# Designing an antibody Fv against a DUF1642 protein

The target is a DUF1642 domain-containing protein from the Terrabacteria group.

Target sequence: MRSKKEKLYTVEIPNPNDKYCMNALKRLPSGKIQLVLLHRSNTRYFKNEEYQLTESEIKQDFEWAWQFAKPVEEK

Starting Fv, numbered sequentially along each chain: VH: QVQLVQSGAEVKKPGASVKVSCKASGYTFTDLIIHWVRQAPGQGLEWMGETDIKFDYITYNEKFKGKATMTRDTSTSTAYMELSSLRSEDTAVYYCTIEHRYILNSRYWGQGTLVTVSS VL: DIVMTQTPLSLSVTPGQPASISCRSSQSVVNSGGYTYLEWYLQKPGQSPKLLIYKVSNRASGVPDRFSGSGSGTDFTLKISRVEAEDVGVYYCFQETYNPLTFGQGTKLEIK

Predicted complex (target, then binder):
């Protein structure tokens, strides 16, 4: 039985061609992880669980992006 | 400890401008979304807009476009809201309030800044 | 703009009795992903607002369990199971789902 809750991360990659856009990793309903383009006007995305991914979810197809992962904490 | 400290009360004449500051500590400033909320005397709360500090991206409530200008200075961990062409109906307490991009459900408020506009 | 309408606007409650505050939105405050960013705040006399409830029904840290939130779509309720003297103030609902973000007009709670 696991003794600890699995840690979650957000992955956000700056877009050097448009400072108001970034690429983020998103969990699809299928369970697959997709790289998506976000505009900063979508200011609530960081609260959505589909952008809060486990280390294993990220590293399956996007290990190169792990360097951008930021841990997500609950208050 | 997380803290928001706002600038002191201001008394202004109609037509003047005021710049309210909000200094944040306890979090990495560039991880914050800073909102401005006003409360006229005896009235409710009204959202004025927000600044995504990391990207200097501002979303105004349309009602306050042209009245309010939101800026930030990352070197001093301070957000600002400037109100122009003040009128008596701009008399209110102005709050800053924050959320954290990576610490979920984190919400802190400044102490408020009373701006009084009297003719 | 989404209008948030609170009822009642004022209530006077005997200590130990329950209280209930309704908040209705002029349109759905549920986004396309199914997320509802509906919050409740208490502003005690002379103080800044303080978060009580987030995402409809979750109590913020340090908020007593006599406070509960519920609802969906356009209809939301804050309940206080047993009102205490420290609960005096103005209660606001707040939607963060769609810009512009909007507060209800407030409900003043007083002790009888």
């Amino acid at each position: 039985m696991r003794s600890k809750k699995e840690k979650l991360y957000t992955v956000e990659i700056p877009n050097p061609n448009d400072k108001y856009c970034m690429n983020a990793l998103k969990r699809l309903p299928s369970g697959k992880i997709q790289l998506v383009l976000l505009h900063r006007s979508n200011t609530r995305y960081f609260k959505n669980e589909e952008y809060q991914l486990t280390e294993s979810e990220i590293k399956q197809d996007f290990e190169w992006a792990w360097q951008f992962a930021k841990p997500v904490e609950e208050k | 400890q997380v803290q928001l400290v706002q600038s002191g009360a201001e008394v202004k004449k109609p037509g003047a401008s005021v710049k309210v500051s909000c200094k944040a500590s306890g979090y990495t400033f560039t991880d914050l979304i800073i909102h401005w909320v006003r409360q006229a005397p005896g009235q409710g709360l009204e959202w004025m807009g927000e600044t995504d500090i990391k990207f200097d991206y501002i979303t105004y409530n349309e009602k306050f476009k042209g009245k309010a200008t939101m800026t930030r200075d990352t070197s001093t961990s301070t957000a600002y809201m400037e109100l122009s062409s003040l009128r008596s109906e701009d008399t209110a307490v102005y709050y800053c309030t924050i959320e954290h991009r990576y610490i979920l459900n984190s919400r802190y408020w400044g102490q408020g800044t009373l701006v009084t506009v009297s003719s | 703009d989404i209008v948030m309408t609170q009822t009642p606007l004022s209530l006077s409650v005997t200590p130990g009795q329950p209280a209930s505050i309704s908040c209705r939105s002029s349109q759905s405050v549920v986004n396309s992903g199914g997320y509802t960013y509906l919050e409740w705040y208490l502003q005690k006399p002379g103080q800044s607002p303080k978060l009580l409830i987030y995402k409809v029904s979750n109590r913020a840290s340090g908020v007593p369990d006599r406070f509960s939130g519920s609802g969906s779509g356009t209809d939301f309720t804050l309940k206080i199971s047993r009102v205490e003297a420290e609960d005096v103030g103005v209660y606001y609902c707040f939607q963060e789902t769609y810009n512009p973000l909007t507060f209800g007009q407030g409900t003043k709670l007083e002790i009888k």

The structures and binding effects described here may be plausible, but all are computed predictions, not measurements.

## CDR-H3 and the light-chain loops

What follows from heavy-chain I to D at position 103 and N to E at 105, with light-chain L to P at 101? The candidate ranks far worse than the starting design, our incumbent, and yields no reliable pose. Both new acids replace residues lying near target E73 or E74, so repulsion is a possible cause, though no edit is isolated.

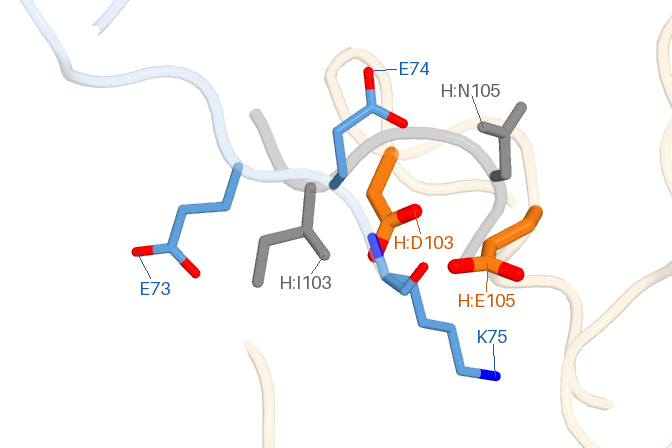
Heavy-chain I to D at 103 and N to E at 105, overlaid on the earlier pose near target E73, E74 and K75, with old side chains gray, new ones orange and target residues blue. Throughout, dashed lines are the polar contacts of just the one model drawn; the text follows the consensus of the predictions, so the two can differ.

How about heavy-chain D to N at position 56 and R to K at 107, with light-chain Y to V at 37? Together they are predicted to be deleterious. Light-chain V37 still touches target K47 but cannot hydrogen-bond to N48, and heavy-chain Y102 loses target E12. Heavy-chain 56 makes no lasting contact, while 107 remains a positive charge beside K47.

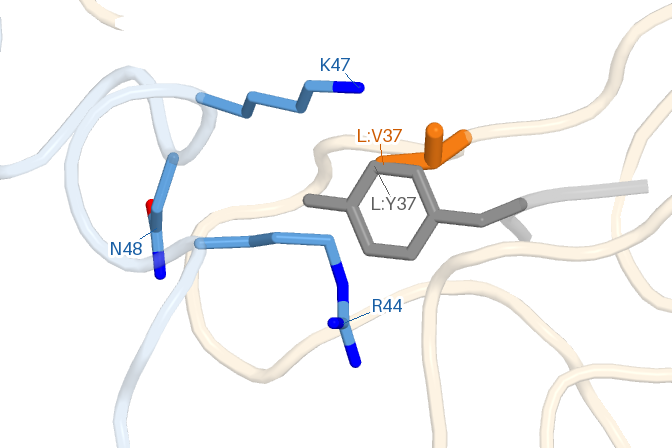
Light-chain Y to V at 37, with target R44, K47 and N48.

## CDR-H2

What does heavy-chain E to G at position 50 do? The candidate is predicted to bind worse. Glycine gives up a salt bridge with target R44 and a hydrogen bond to T43, suggesting that an acid suits this basic spot.

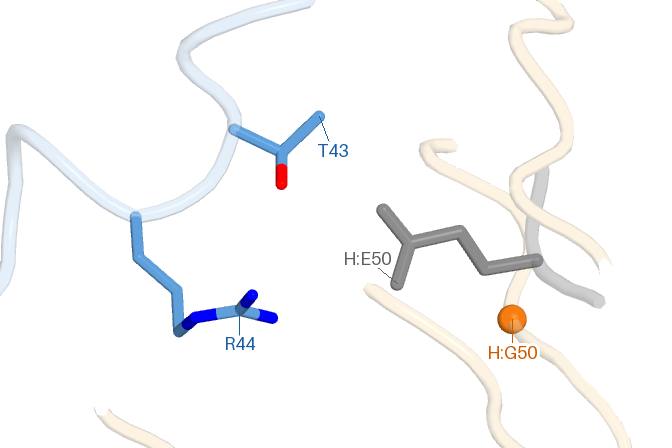
Heavy-chain E to G at 50, with target T43 and R44.

How does heavy-chain Y to P at position 57 fare? It ranks worse. Tyrosine lies against target Y20, H39, R40 and S41, whereas proline reaches only Y20 and R40, probably covering too little of this surface.

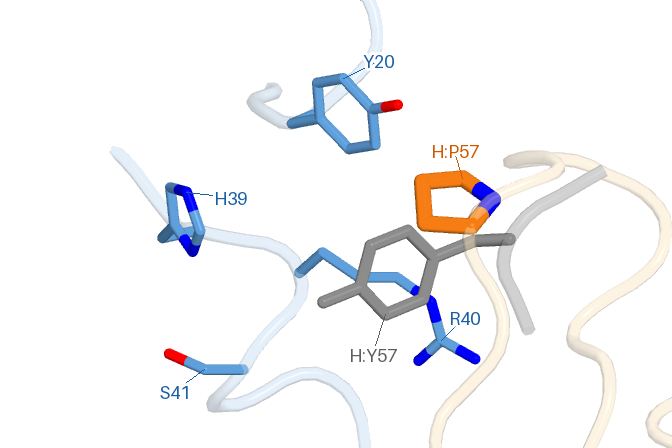
Heavy-chain Y to P at 57, with target Y20, H39, R40 and S41.

And heavy-chain Y to W at position 57? This edit is predicted to be beneficial and enters the incumbent. Tryptophan keeps target Y20 and R40, trades H39 and S41 for C21 and M22, and hydrogen-bonds to the K19 backbone. Its broad ring and NH donor may both help.

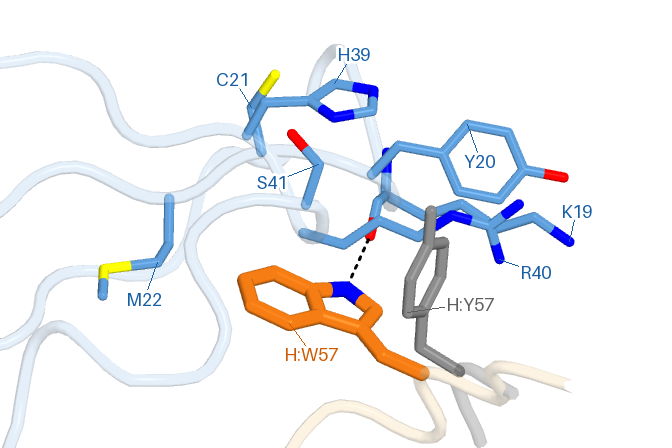
Heavy-chain Y to W at 57, with target K19 to M22 and H39 to S41.

What happens with heavy-chain I to L at position 53, W to Y at 57 and N to D at 105? The candidate is inferior by the score. Heavy-chain Y57 loses the target stretch from K19 to M22, consistent with the preference for tryptophan. Meanwhile D105 exchanges a hydrogen bond to target E74 for contact with K75, and L53 stays off the interface.

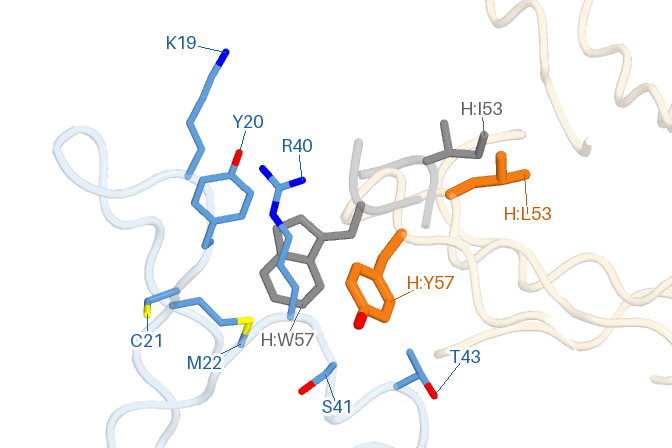
Heavy-chain W to Y at 57 and I to L at 53, with target K19 to M22, R40, S41 and T43.

## CDR-L1

What is the effect of light-chain Y to F at position 37? It is predicted to be neutral, so the incumbent stays. The ring still rests on target K47, and the lost hydrogen bond to N48 appears dispensable.

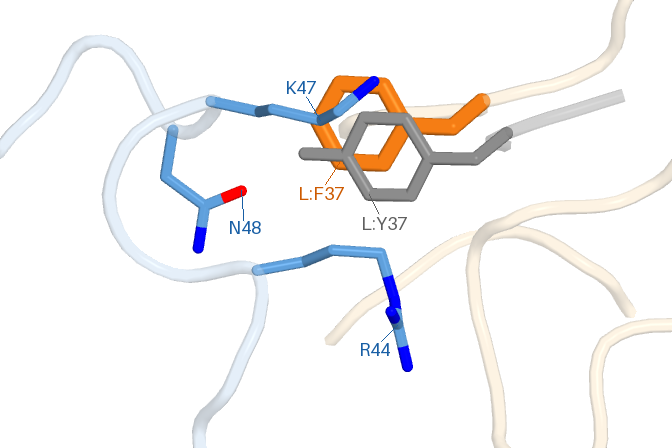
Light-chain Y to F at 37, with target R44, K47 and N48.

And light-chain Y to L at position 37? The candidate ranks about level and is not kept. Leucine also forgoes target N48 but lies against R44 and K47. Nonpolar contact with these long side chains seems sufficient, even without a ring.

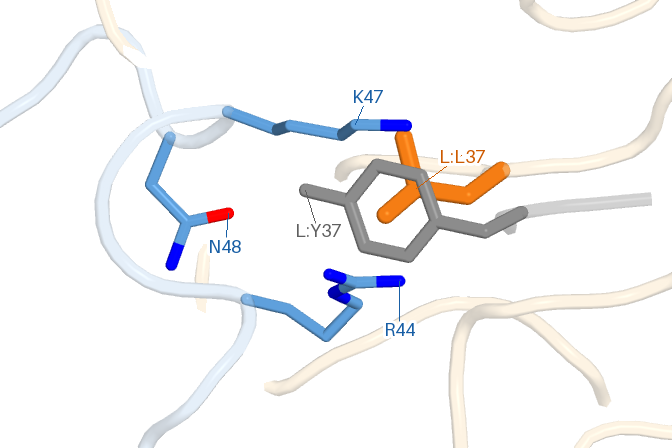
Light-chain Y to L at 37, with target R44, K47 and N48.

## Around target E12 and E50

What comes of heavy-chain W to F at position 57 and Y to I at 102, with light-chain Y to S at 35? The candidate is predicted to bind far worse. Heavy-chain F57 loses target K19, C21 and M22, while I102 exchanges T10, E12 and K70 for P71. Light-chain S35 bonds to target E49 but leaves N48 and E50. Several aromatics shrink at once, so blame cannot be assigned.

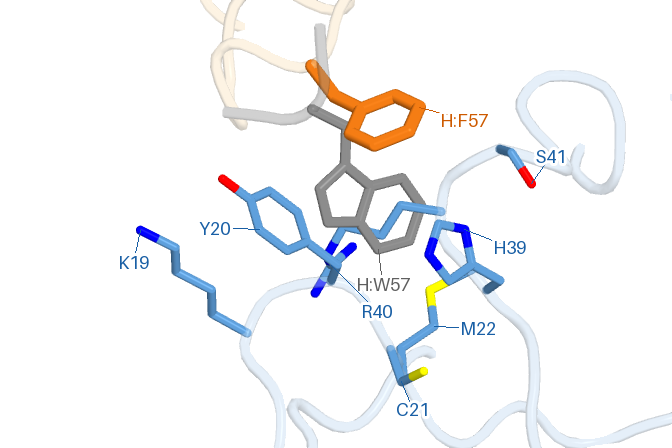
Heavy-chain W to F at 57, with target K19 to M22 and H39 to S41.

What about heavy-chain K to R at position 54? It ranks worse. Both residues form a salt bridge with target E12, so the contacts offer no clear explanation.

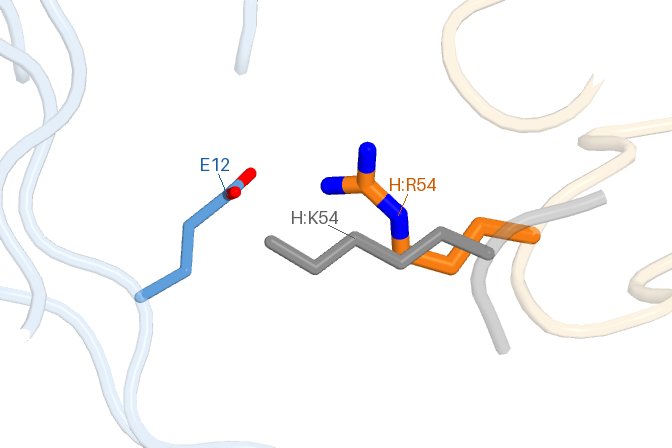
Heavy-chain K to R at 54, with target E12.

## Around target K47 and N48

How do heavy-chain N to F at position 105, light-chain Y to P at 35 and light-chain L to P at 101 fare together? The candidate is superior by the score and becomes the incumbent. Heavy-chain F105 replaces a hydrogen bond to target E74 with packing against K47 and E74, and light-chain Y54 also gains E74. Light-chain P35 gives up hydrogen bonds to target E49 and E50, while P101 only grazes R44. The new packing may outweigh these losses, but the credit belongs to the set.

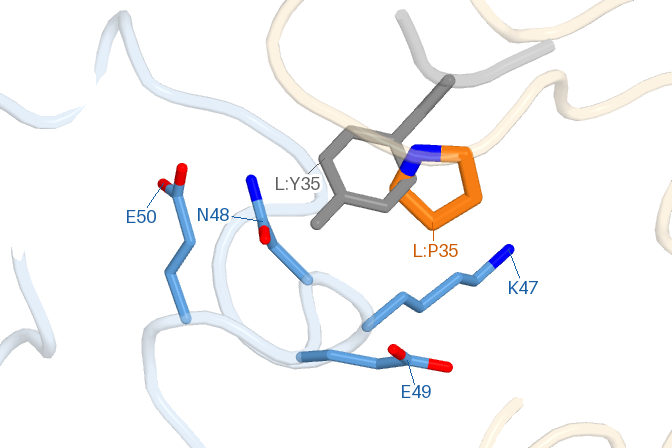
Light-chain Y to P at 35, with target K47 to E50.

What follows from light-chain G to N at position 33, G to S at 34 and Y to F at 37? The candidate is predicted to bind better, and all the edits carry forward. Light-chain N33 gains a backbone hydrogen bond to target N48, S34 only brushes N48, and F37 adds R44 to its K47 contact. Replacing flexible glycines may steady the loop, though neither replacement is tested alone.

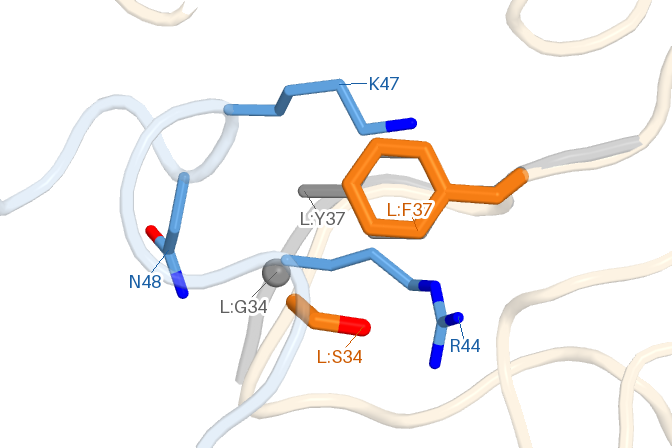
Light-chain Y to F at 37 and G to S at 34, with target R44, K47 and N48.

## CDR-H3 and its light-chain neighbours

What do heavy-chain E to D at position 99 and Y to T at 102, with light-chain N to T at 33, produce? The combination ranks worse. Heavy-chain D99 keeps the salt bridge with target K47 but loses F46, and T102 leaves T10, E12 and K70 for V72. Light-chain T33 drops the bond to target N48. Any of these losses could contribute.

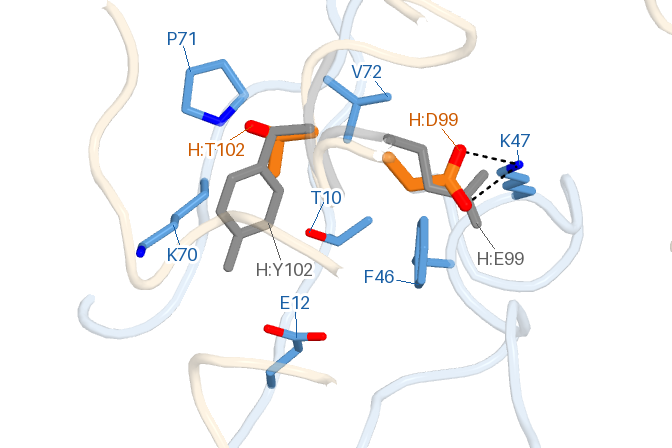
Heavy-chain Y to T at 102 and E to D at 99, with target T10, E12, F46, K47 and K70 to V72.

How about heavy-chain Y to H at position 102, with light-chain N to I at 33 and S to R at 61? These edits are predicted to be deleterious together. Heavy-chain H102 hydrogen-bonds to target T10 instead of E12. Light-chain I33 preserves the backbone bond to target N48, while R61 brings positive charge beside K75, which may repel it.

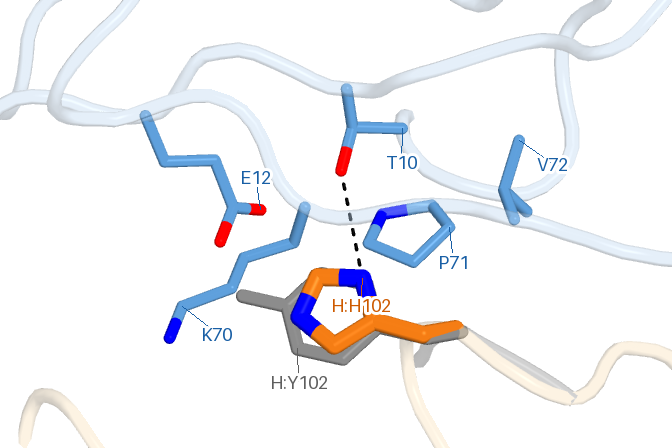
Heavy-chain Y to H at 102, with target T10, E12 and K70 to V72.

What does light-chain N to L at position 99 change? The score is about the same, and the incumbent stands. Hydrogen bonds to target T43 and R44 disappear, perhaps cheaply because water can take their place.

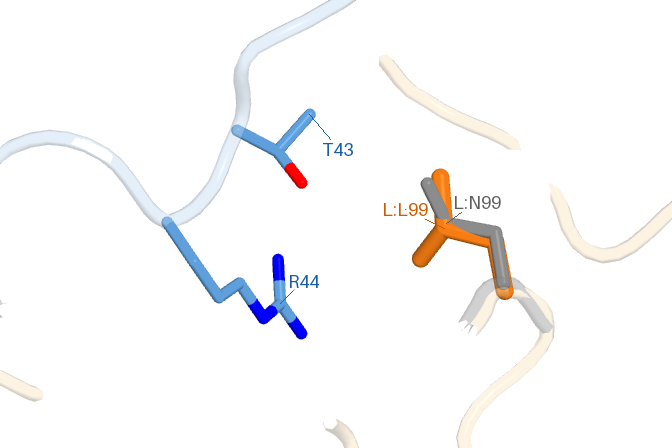
Light-chain N to L at 99, with target T43 and R44.

And heavy-chain Y to K at position 102? The candidate ranks far worse. The backbone bond to target E73 survives, but lysine loses the packing on T10 and the hydrogen bond to E12, and places a like charge beside K70. This isolated edit suggests that tyrosine's ring and hydroxyl matter, with repulsion possibly adding to the cost.

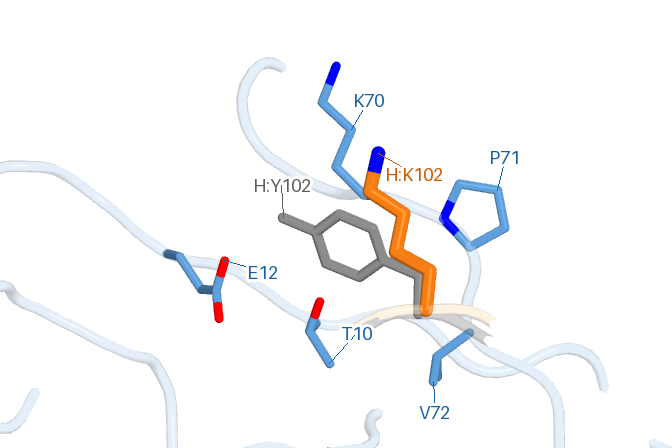
Heavy-chain Y to K at 102, with target T10, E12 and K70 to V72.

What results from heavy-chain I to L at position 33, with light-chain N to Q at 33 and E to P at 96? The candidate is predicted to bind worse. Heavy-chain L33 keeps target F46, but light-chain Q33 loses the N48 bond and P96 removes salt bridges with R44 and K47. The missing acid is a plausible, unproven cause.

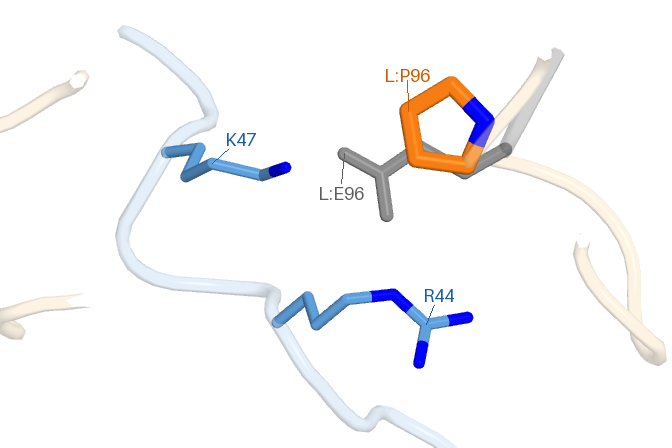
Light-chain E to P at 96, with target R44 and K47.

How do heavy-chain L to R at position 104 and F to L at 105, with light-chain S to K at 61, compare? The candidate is inferior by the score. Heavy-chain R104 gains bonds to target Q52 and E74 but loses F46 and the backbone bond to K75, while L105 makes no lasting contact. Light-chain K61 touches target K75. The new polar bonds apparently do not repay the lost packing.

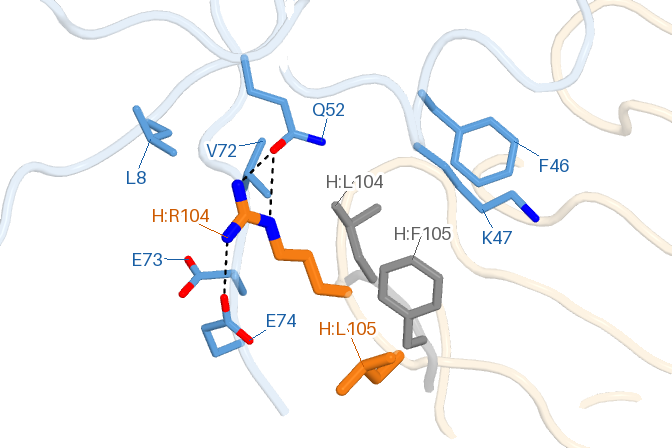
Heavy-chain L to R at 104 and F to L at 105, with target L8, F46, K47, Q52 and V72 to E74.

## What this target wants

The best design ranks far better than the start and has a confidently predicted interface. It carries heavy-chain W57 and F105 and light-chain N33, S34, P35, F37 and P101.

Its sequence: VH: QVQLVQSGAEVKKPGASVKVSCKASGYTFTDLIIHWVRQAPGQGLEWMGETDIKFDWITYNEKFKGKATMTRDTSTSTAYMELSSLRSEDTAVYYCTIEHRYILFSRYWGQGTLVTVSS VL: DIVMTQTPLSLSVTPGQPASISCRSSQSVVNSNSPTFLEWYLQKPGQSPKLLIYKVSNRASGVPDRFSGSGSGTDFTLKISRVEAEDVGVYYCFQETYNPPTFGQGTKLEIK

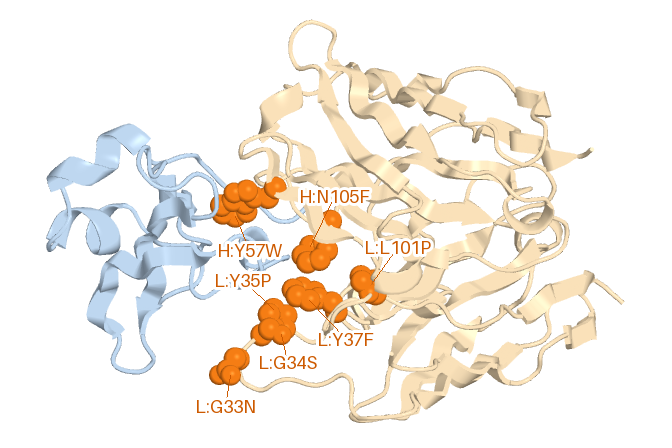
The final complex, with target pale blue, binder pale orange and side chains that differ from the start as orange spheres.

The predictions favor large aromatics at two heavy-chain positions: W57 across target K19 to M22, and Y102 against T10, E12 and K70. They favor an acid at heavy-chain 50 facing target R44, and lysine over arginine at 54 facing E12.

With less certainty, since the evidence comes from combined edits, they favor heavy-chain E99 and light-chain E96 at the target's basic R44 and K47 patch. The same holds for nonpolar heavy-chain L104 and F105, in a loop whose backbone pairs with target E73 and K75, and for the remodelled CDR-L1 beside target N48. Light-chain 37 accepts Y, F or L, and light-chain 99 tolerates losing its hydrogen bonds.

The predictions argue against shrinking heavy-chain 57, putting lysine at heavy-chain 102 and removing the acid at heavy-chain 50. More tentatively, avoid new acids near target E73 and E74 and new bases beside target K75.